# A minibinder for a bacterial little finger domain, side chain by side chain

We begin with a helical minibinder of 79 residues, sitting against a mostly helical face of its target, a bacterial DNA polymerase Y-family little finger domain-containing protein.

Here is the target: MKQEKNTVQFSEIRSKGCNDIEMLERFLHGIVETATSKLRQRKLKTTEISIRLVHAKSENRLPLEFTFSIKPTSSSVIIYTEVINRFKECYTGGGIQGFTIQFDKNTLASA

And here is the starting design: NLSEEDARKIVERQKKGKRKDLKDLPILAGFIVSTAKKRGISIDLDSEDFKRLFELAAKELYGDRAKEAVELIDKILKQ

Folding the sequences together gives this model.
């Protein structure tokens, strides 16, 4: 039996880790822009956001993940602002190779 | 309630970043909110305090293009 997935997911993982916060802001912004564009193309708004951090292999760190609820939205600015603030709360340094962003509990956008 | 001194300090912090391209507006918005939060000030993106801070920061960063930046962020917020 096949199930339709309502999840919207996007991941970008690079070959080298980055520990420059301004470059990580741009990296995460690009990921959010791409992922929220997928929401808008499908005429969806999300209410649940998950972010997974992928550390450089040399860091010997397990992936860090956080999930939170939000009022229905597909706005890149709203989602980026929530995501970057939470990233900065949990980021303790070290090279980041990538992020996976996932949108769950999505609803149809009105008009 | 956002004081004039807090507003000035938050806006001044924005000048130290490399956020001068109009495609970086979500990054500027996020940095304004995070800077305010570090100062104990919670700002919603749909608030008058955010609009005031964003307008002040846009004038400092974008000069003559500040009005364009304000119009763009408002459009993006309503997506």

Every structure and binding outcome we discuss comes from computational prediction, and none has been measured.

In the middle of the interface, the binder's second helix lays Pro26 and Ile27 against target His29 and Tyr80. Further along, its Val33 meets target Thr81, and its Lys37 pairs with target Glu89. Binder Leu45, in a loop, joins Ile73, Ile76 and Leu77 of the fourth helix around a hydrophobic patch, target Val77 and Ile78. At one edge, binder Arg19 and Asp24 form salt bridges with target Glu25 and Arg26, respectively.

Mutations are always in the binder. Each variant is built on, and compared with, the best design so far, which we call the reference.

## The second and fourth helices

Our first variant, Phe31→Arg + Asp46→Phe + Ile76→Glu, makes predicted binding much stronger. On the second helix, Phe31 only grazes target Glu25, whereas arginine forms a salt bridge with it. The new loop phenylalanine just reaches target Ile78. Glu76 keeps isoleucine's backbone hydrogen bond to target Ser75 and its packing on target Val77, and adds a side-chain bond to that serine. Both polar gains plausibly help, though we cannot divide the credit. This becomes the reference.

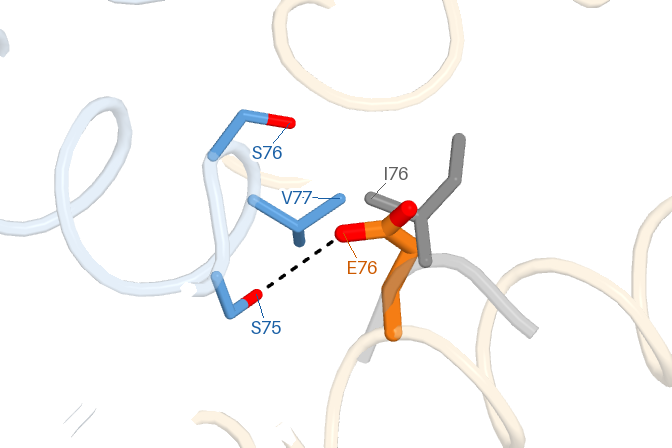
Ile76→Glu beside target Ser75, Ser76 and Val77, with the old side chain in gray, the new one in orange and target residues in blue. The close-ups each come from a single predicted structure, whose polar contacts are dashed; only those that persist from model to model count as bonds in the text.

Ser34→Leu + Lys37→Glu likely disfavors complex formation, by a large computed margin. Leucine rests on target Lys88, which serine hardly reaches. One helical turn along, however, the salt bridge to target Glu89 gives way to two neighboring negative charges. That repulsion is the natural suspect, although the leucine may contribute.

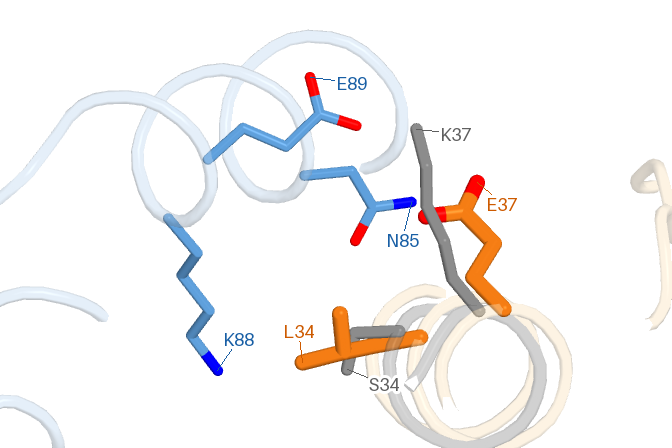
Ser34→Leu + Lys37→Glu, with target Asn85, Lys88 and Glu89.

Once Ile27→Pro + Glu76→Ala is made, the predicted interaction is severely undermined. The binder cannot be placed reliably, so we have no new contacts to read. Proline may distort the second helix where Ile27 meets target His29 and Tyr80, and alanine has no side-chain group to bond with target Ser75.

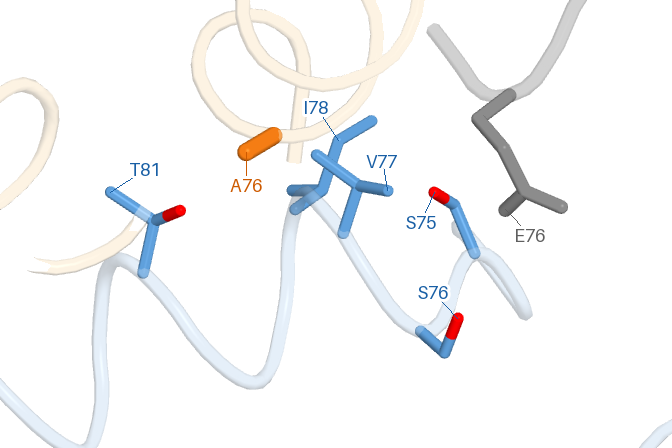
Glu76→Ala, with the variant laid onto the reference pose beside target Ser75, Ser76, Val77, Ile78 and Thr81.

Next to the reference, the Arg31→Asn + Val33→Tyr + Glu76→Thr variant is predicted to bind worse. Tyrosine keeps valine's contact with target Thr81 and reaches further, to target Asn85 and Glu82. But asparagine gives up the salt bridge to target Glu25, and threonine the side-chain bond to target Ser75. Those losses may outweigh whatever the ring adds.

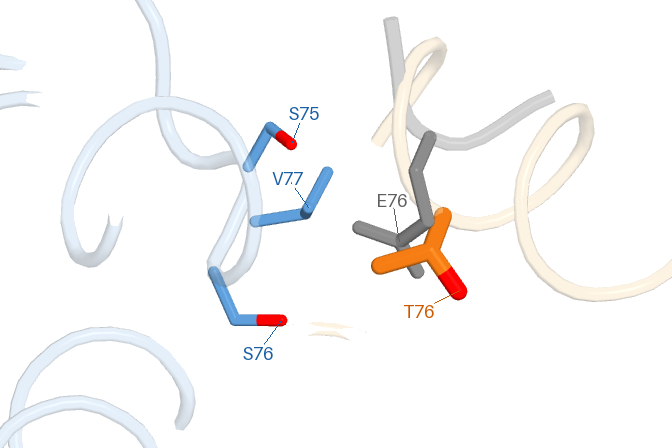
Glu76→Thr, with target Ser75, Ser76 and Val77.

## Around target Val77 and Ile78

Leu77→Val makes modelled binding much weaker. Leucine extends from the fourth helix to pack against target Ile78, while valine, one carbon smaller, scarcely touches it. Binder Leu45 also loses target Thr81, and binder Gln79 loses its backbone hydrogen bond with target Ser74. Since this is a single mutation, we can infer that leucine's reach helps seat this whole region.

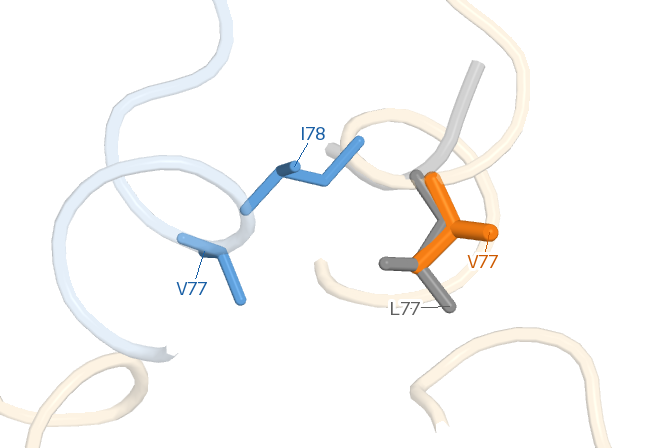
Leu77→Val facing target Val77 and Ile78.

Ser34→Glu + Leu45→Asp is expected to disfavor complex formation strongly. Both acids find salt bridges, Glu34 with target Lys88 and Asp45 with target Lys71. But look at what goes: leucine's packing against target Val77, Ile78 and Thr81. New charge pairs seem a poor exchange for covering that largely nonpolar surface.

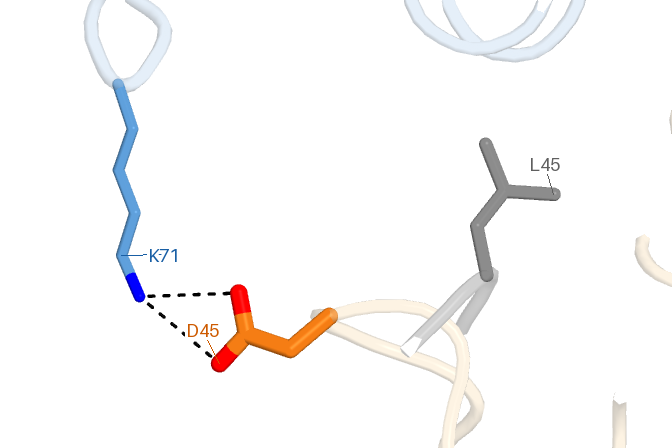
Leu45→Asp and target Lys71, with the reference binder laid onto the new pose.

With Leu45→Phe + Glu76→Val in place, the computed interaction is badly undermined. Phenylalanine touches the same three target residues as leucine, while valine drops the side-chain bond to target Ser75. Further away, binder Pro26 loses target Tyr80 and binder Ile27 loses target His29. Perhaps the larger ring shifts the binder, but this pair cannot tell us.

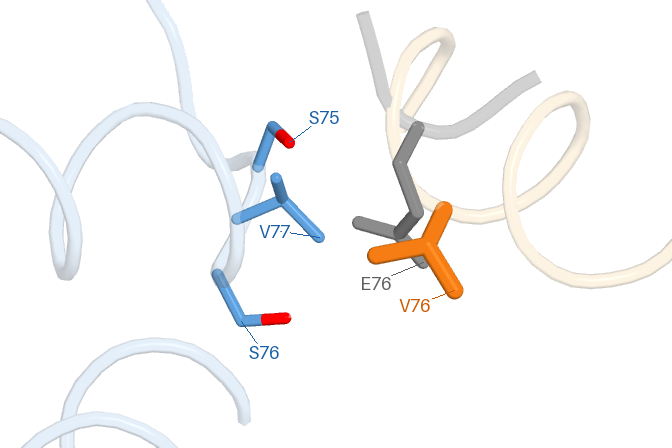
Glu76→Val beside target Ser75, Ser76 and Val77.

## The face around target Asn85

Compared with the reference, the Ser34→Asn + Ile73→Leu variant is predicted to bind better. Serine only brushes target Asn85, and the longer amide hydrogen-bonds to it. On the fourth helix, Leu73 touches target Val77 less than isoleucine does, while binder Leu25 comes into contact with that valine. Either mutation could be responsible, and we carry both forward in the new reference.

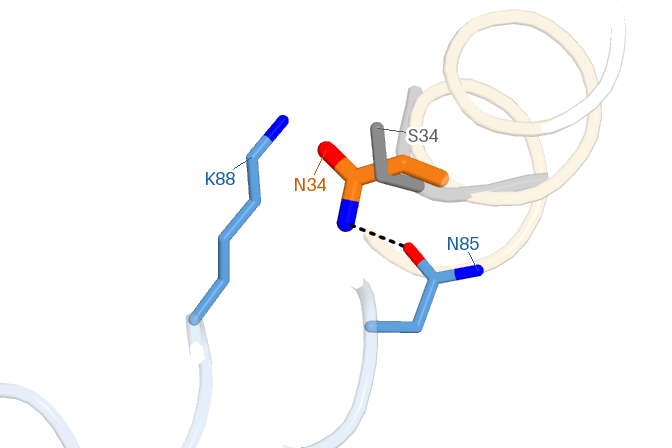
Ser34→Asn, with target Asn85 and Lys88.

Ile27→Ala + Lys37→Arg + Glu76→Trp makes predicted binding far weaker. Alanine loses target His29 and keeps only a trace of contact with target Tyr80. Arg37 trades target Glu89 for Glu82 and comes close to the target's positive Arg86. Tryptophan loses glutamate's side-chain bonds to target Ser75 and Ser76. So we have three plausible costs, and no way to separate them.

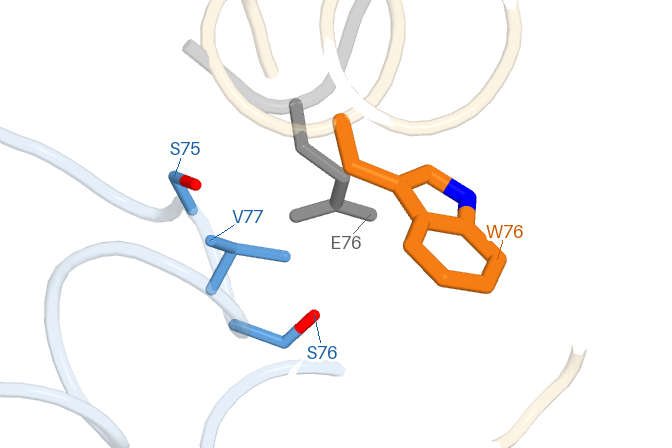
Glu76→Trp next to target Ser75, Ser76 and Val77.

## The charged edge at target Arg26

Gly17→Asp likely leaves complex formation about unaffected, according to the prediction. Glycine, in the first helix, makes only glancing contact here. Aspartate brings a backbone hydrogen bond to target Arg26 but puts negative charge beside target Glu22, which loses a salt bridge with binder Arg31. These effects may cancel, and we keep glycine.

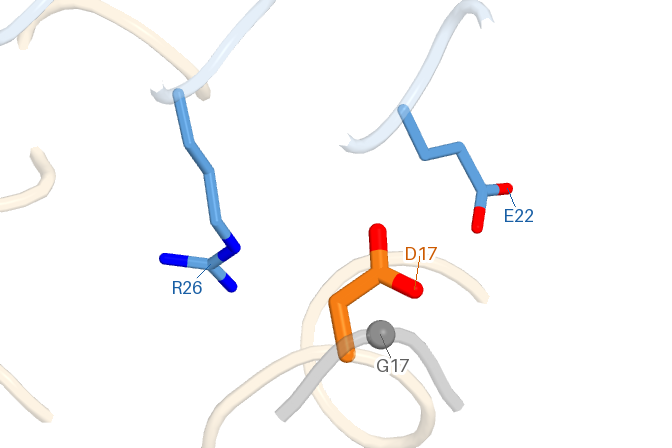
Gly17→Asp, with target Glu22 and Arg26.

Once Arg19→Leu is made, the modelled interaction is strengthened. This loop arginine hydrogen-bonds to the backbone of target Glu22, but it also lies against target Arg26, positive against positive. Leucine hardly touches Arg26, which now pairs with binder Asp24 and packs against binder Ile27. Relief of repulsion is a reasonable explanation, even though some other contacts disappear. This is our new reference.

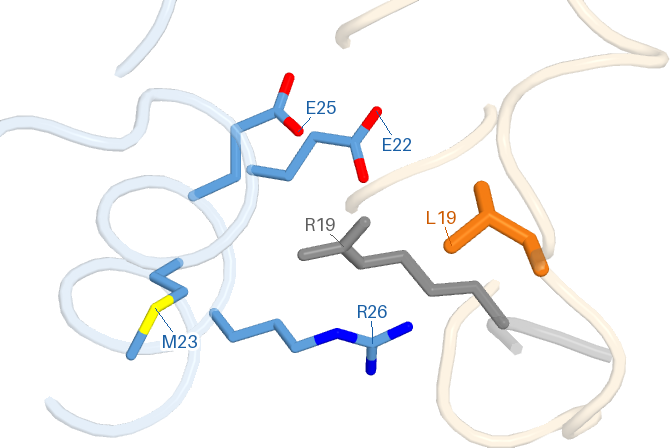
Arg19→Leu among target Glu22, Met23, Glu25 and Arg26.

Next to that reference, the Asp24→Glu + Asn34→Ser + Phe46→Leu variant is expected to bind about equally well. The longer acid keeps the salt bridge to target Arg26. Serine loses the hydrogen bond to target Asn85, and leucine loses phenylalanine's packing on target Ile78. The contacts do not explain why this costs so little, but they caution us against calling either interaction essential. The reference stays.

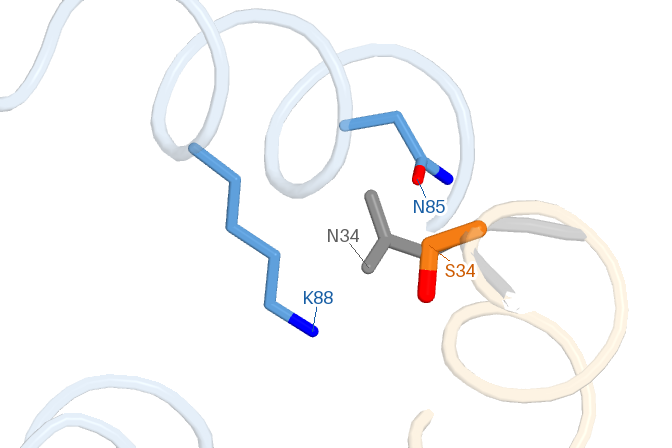
Asn34→Ser beside target Asn85 and Lys88.

## Along the target helix that carries Thr81

Leu45→Phe, this time alone, makes computed binding much weaker. Both side chains pack against target Ile78 and Thr81, and little changes elsewhere, so the contacts offer no clear cause. Taken with the earlier phenylalanine and aspartate variants, the result suggests a site that needs leucine's shape as well as its hydrophobicity.

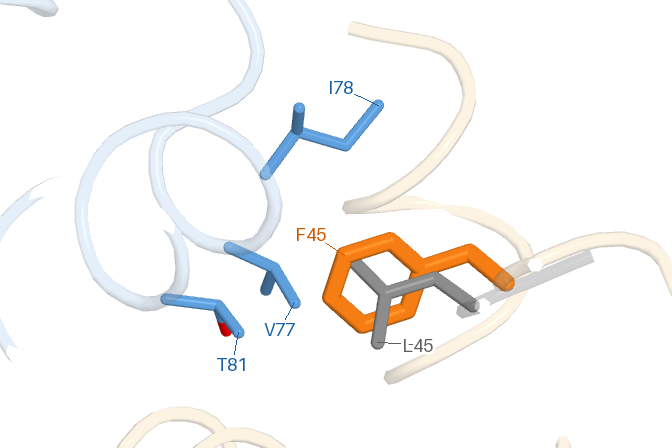
Leu45→Phe facing target Val77, Ile78 and Thr81.

Lys23→His + Val33→Gly is predicted to disfavor complex formation. Loop position 23 only skims target His29 with either side chain. Glycine, though, removes valine's packing on target Thr81, and binder Leu45 loses that threonine too. Lost packing, perhaps with a less stable second helix, seems the likelier cause.

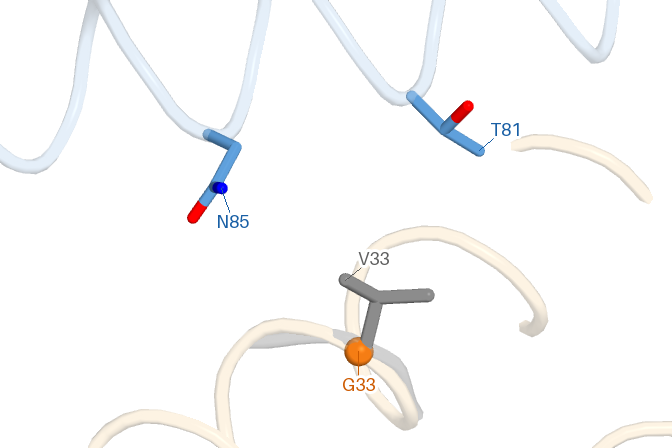
Val33→Gly, with target Thr81 and Asn85.

Once we have Pro26→Trp + Arg31→Ser + Glu76→Asn, the predicted interaction is greatly undermined. Tryptophan keeps proline's partners and adds hydrogen bonds to target Glu33 and Ser76, and asparagine bonds along target Ser75 to Val77. Serine, however, abandons target Glu25, and binder Leu45 comes off target Thr81. The missing salt bridge or the bulky tryptophan may be to blame. Notice that extra hydrogen bonds do not rescue this variant.

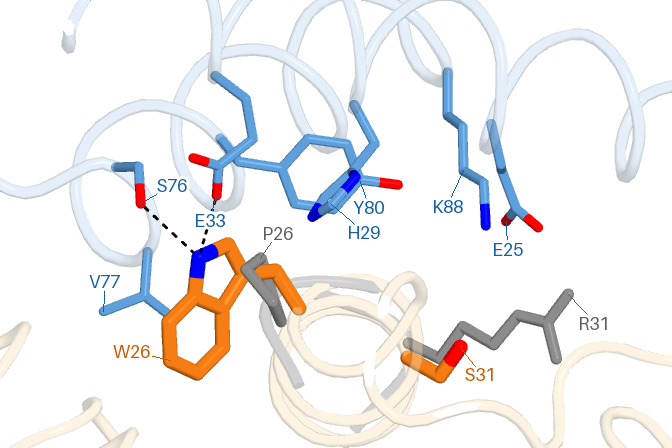
Pro26→Trp + Arg31→Ser, with target residues including Glu25, His29, Glu33, Ser76 and Tyr80.

Set beside the reference, the Asn34→Leu + Phe46→Val variant binds worse in the prediction. Leucine exchanges the hydrogen bond to target Asn85 for packing on target Lys88, and valine falls short of target Ile78. Similar losses are tolerated in the variant with Ser34 and Leu46, so the particular replacements may matter more than the missing contacts.

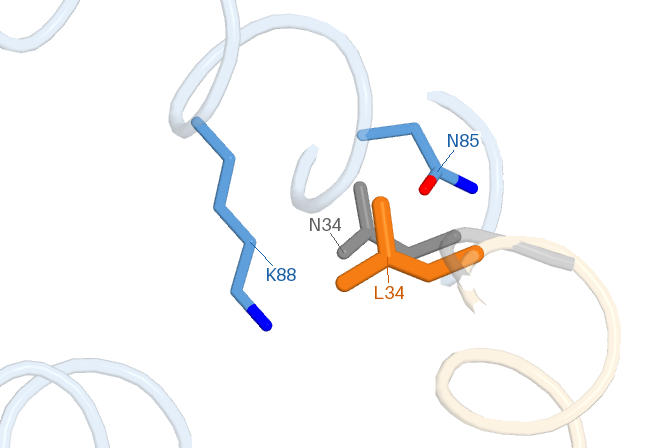
Asn34→Leu near target Asn85 and Lys88.

Val33→Glu + Glu76→Ile makes predicted binding weaker. Glu33 hydrogen-bonds to target Asn85 but gives up valine's packing on target Thr81. Ile76 keeps the backbone bond to target Ser75 and rests on target Val77, while losing glutamate's hydrogen bond to target Ser76. Either exchange could account for the decline.

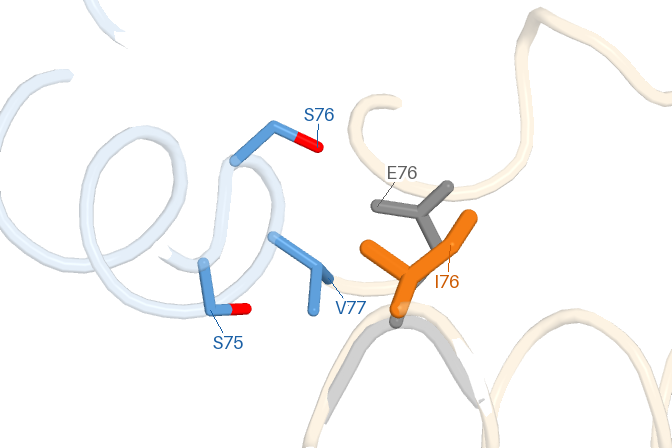
Glu76→Ile, with target Ser75, Ser76 and Val77.

## The interface as a whole

The best design overall carries Arg19→Leu + Phe31→Arg + Ser34→Asn + Asp46→Phe + Ile73→Leu + Ile76→Glu. It is predicted to bind far better than the start, and its interface is modelled with confidence.

Here is its sequence: NLSEEDARKIVERQKKGKLKDLKDLPILAGRIVNTAKKRGISIDLFSEDFKRLFELAAKELYGDRAKEAVELLDKELKQ

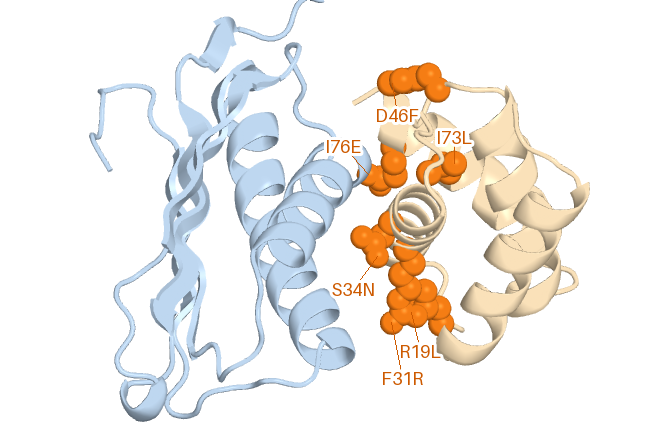
The whole final complex, with the target in pale blue, the binder in pale orange and side chains that differ from the start as orange spheres.

So what does this target want? The predictions favor a closely fitted hydrophobic center over target Val77, Ile78 and Thr81. Leucine at binder positions 45 and 77 has the clearest support, since a ring at the first or a shorter chain at the second is very costly by itself. Combined mutations also argue for keeping binder Val33 on target Thr81, and binder Pro26 and Ile27 against target His29 and Tyr80.

Around that center, the predictions favor complementary charges: binder Asp24 or Glu24 for target Arg26, binder Arg31 for target Glu25, and binder Lys37 for target Glu89. They also lean toward glutamate at binder position 76, beside target Ser75 and Ser76, and a small, neutral polar side chain at position 34, though none of these is tested alone. At binder position 19, a single mutation does support leucine over arginine.

What they tell us to avoid is like charge beside target Arg26 or Glu89, and any trade of well-fitted central packing for extra bulk, hydrogen bonds or salt bridges.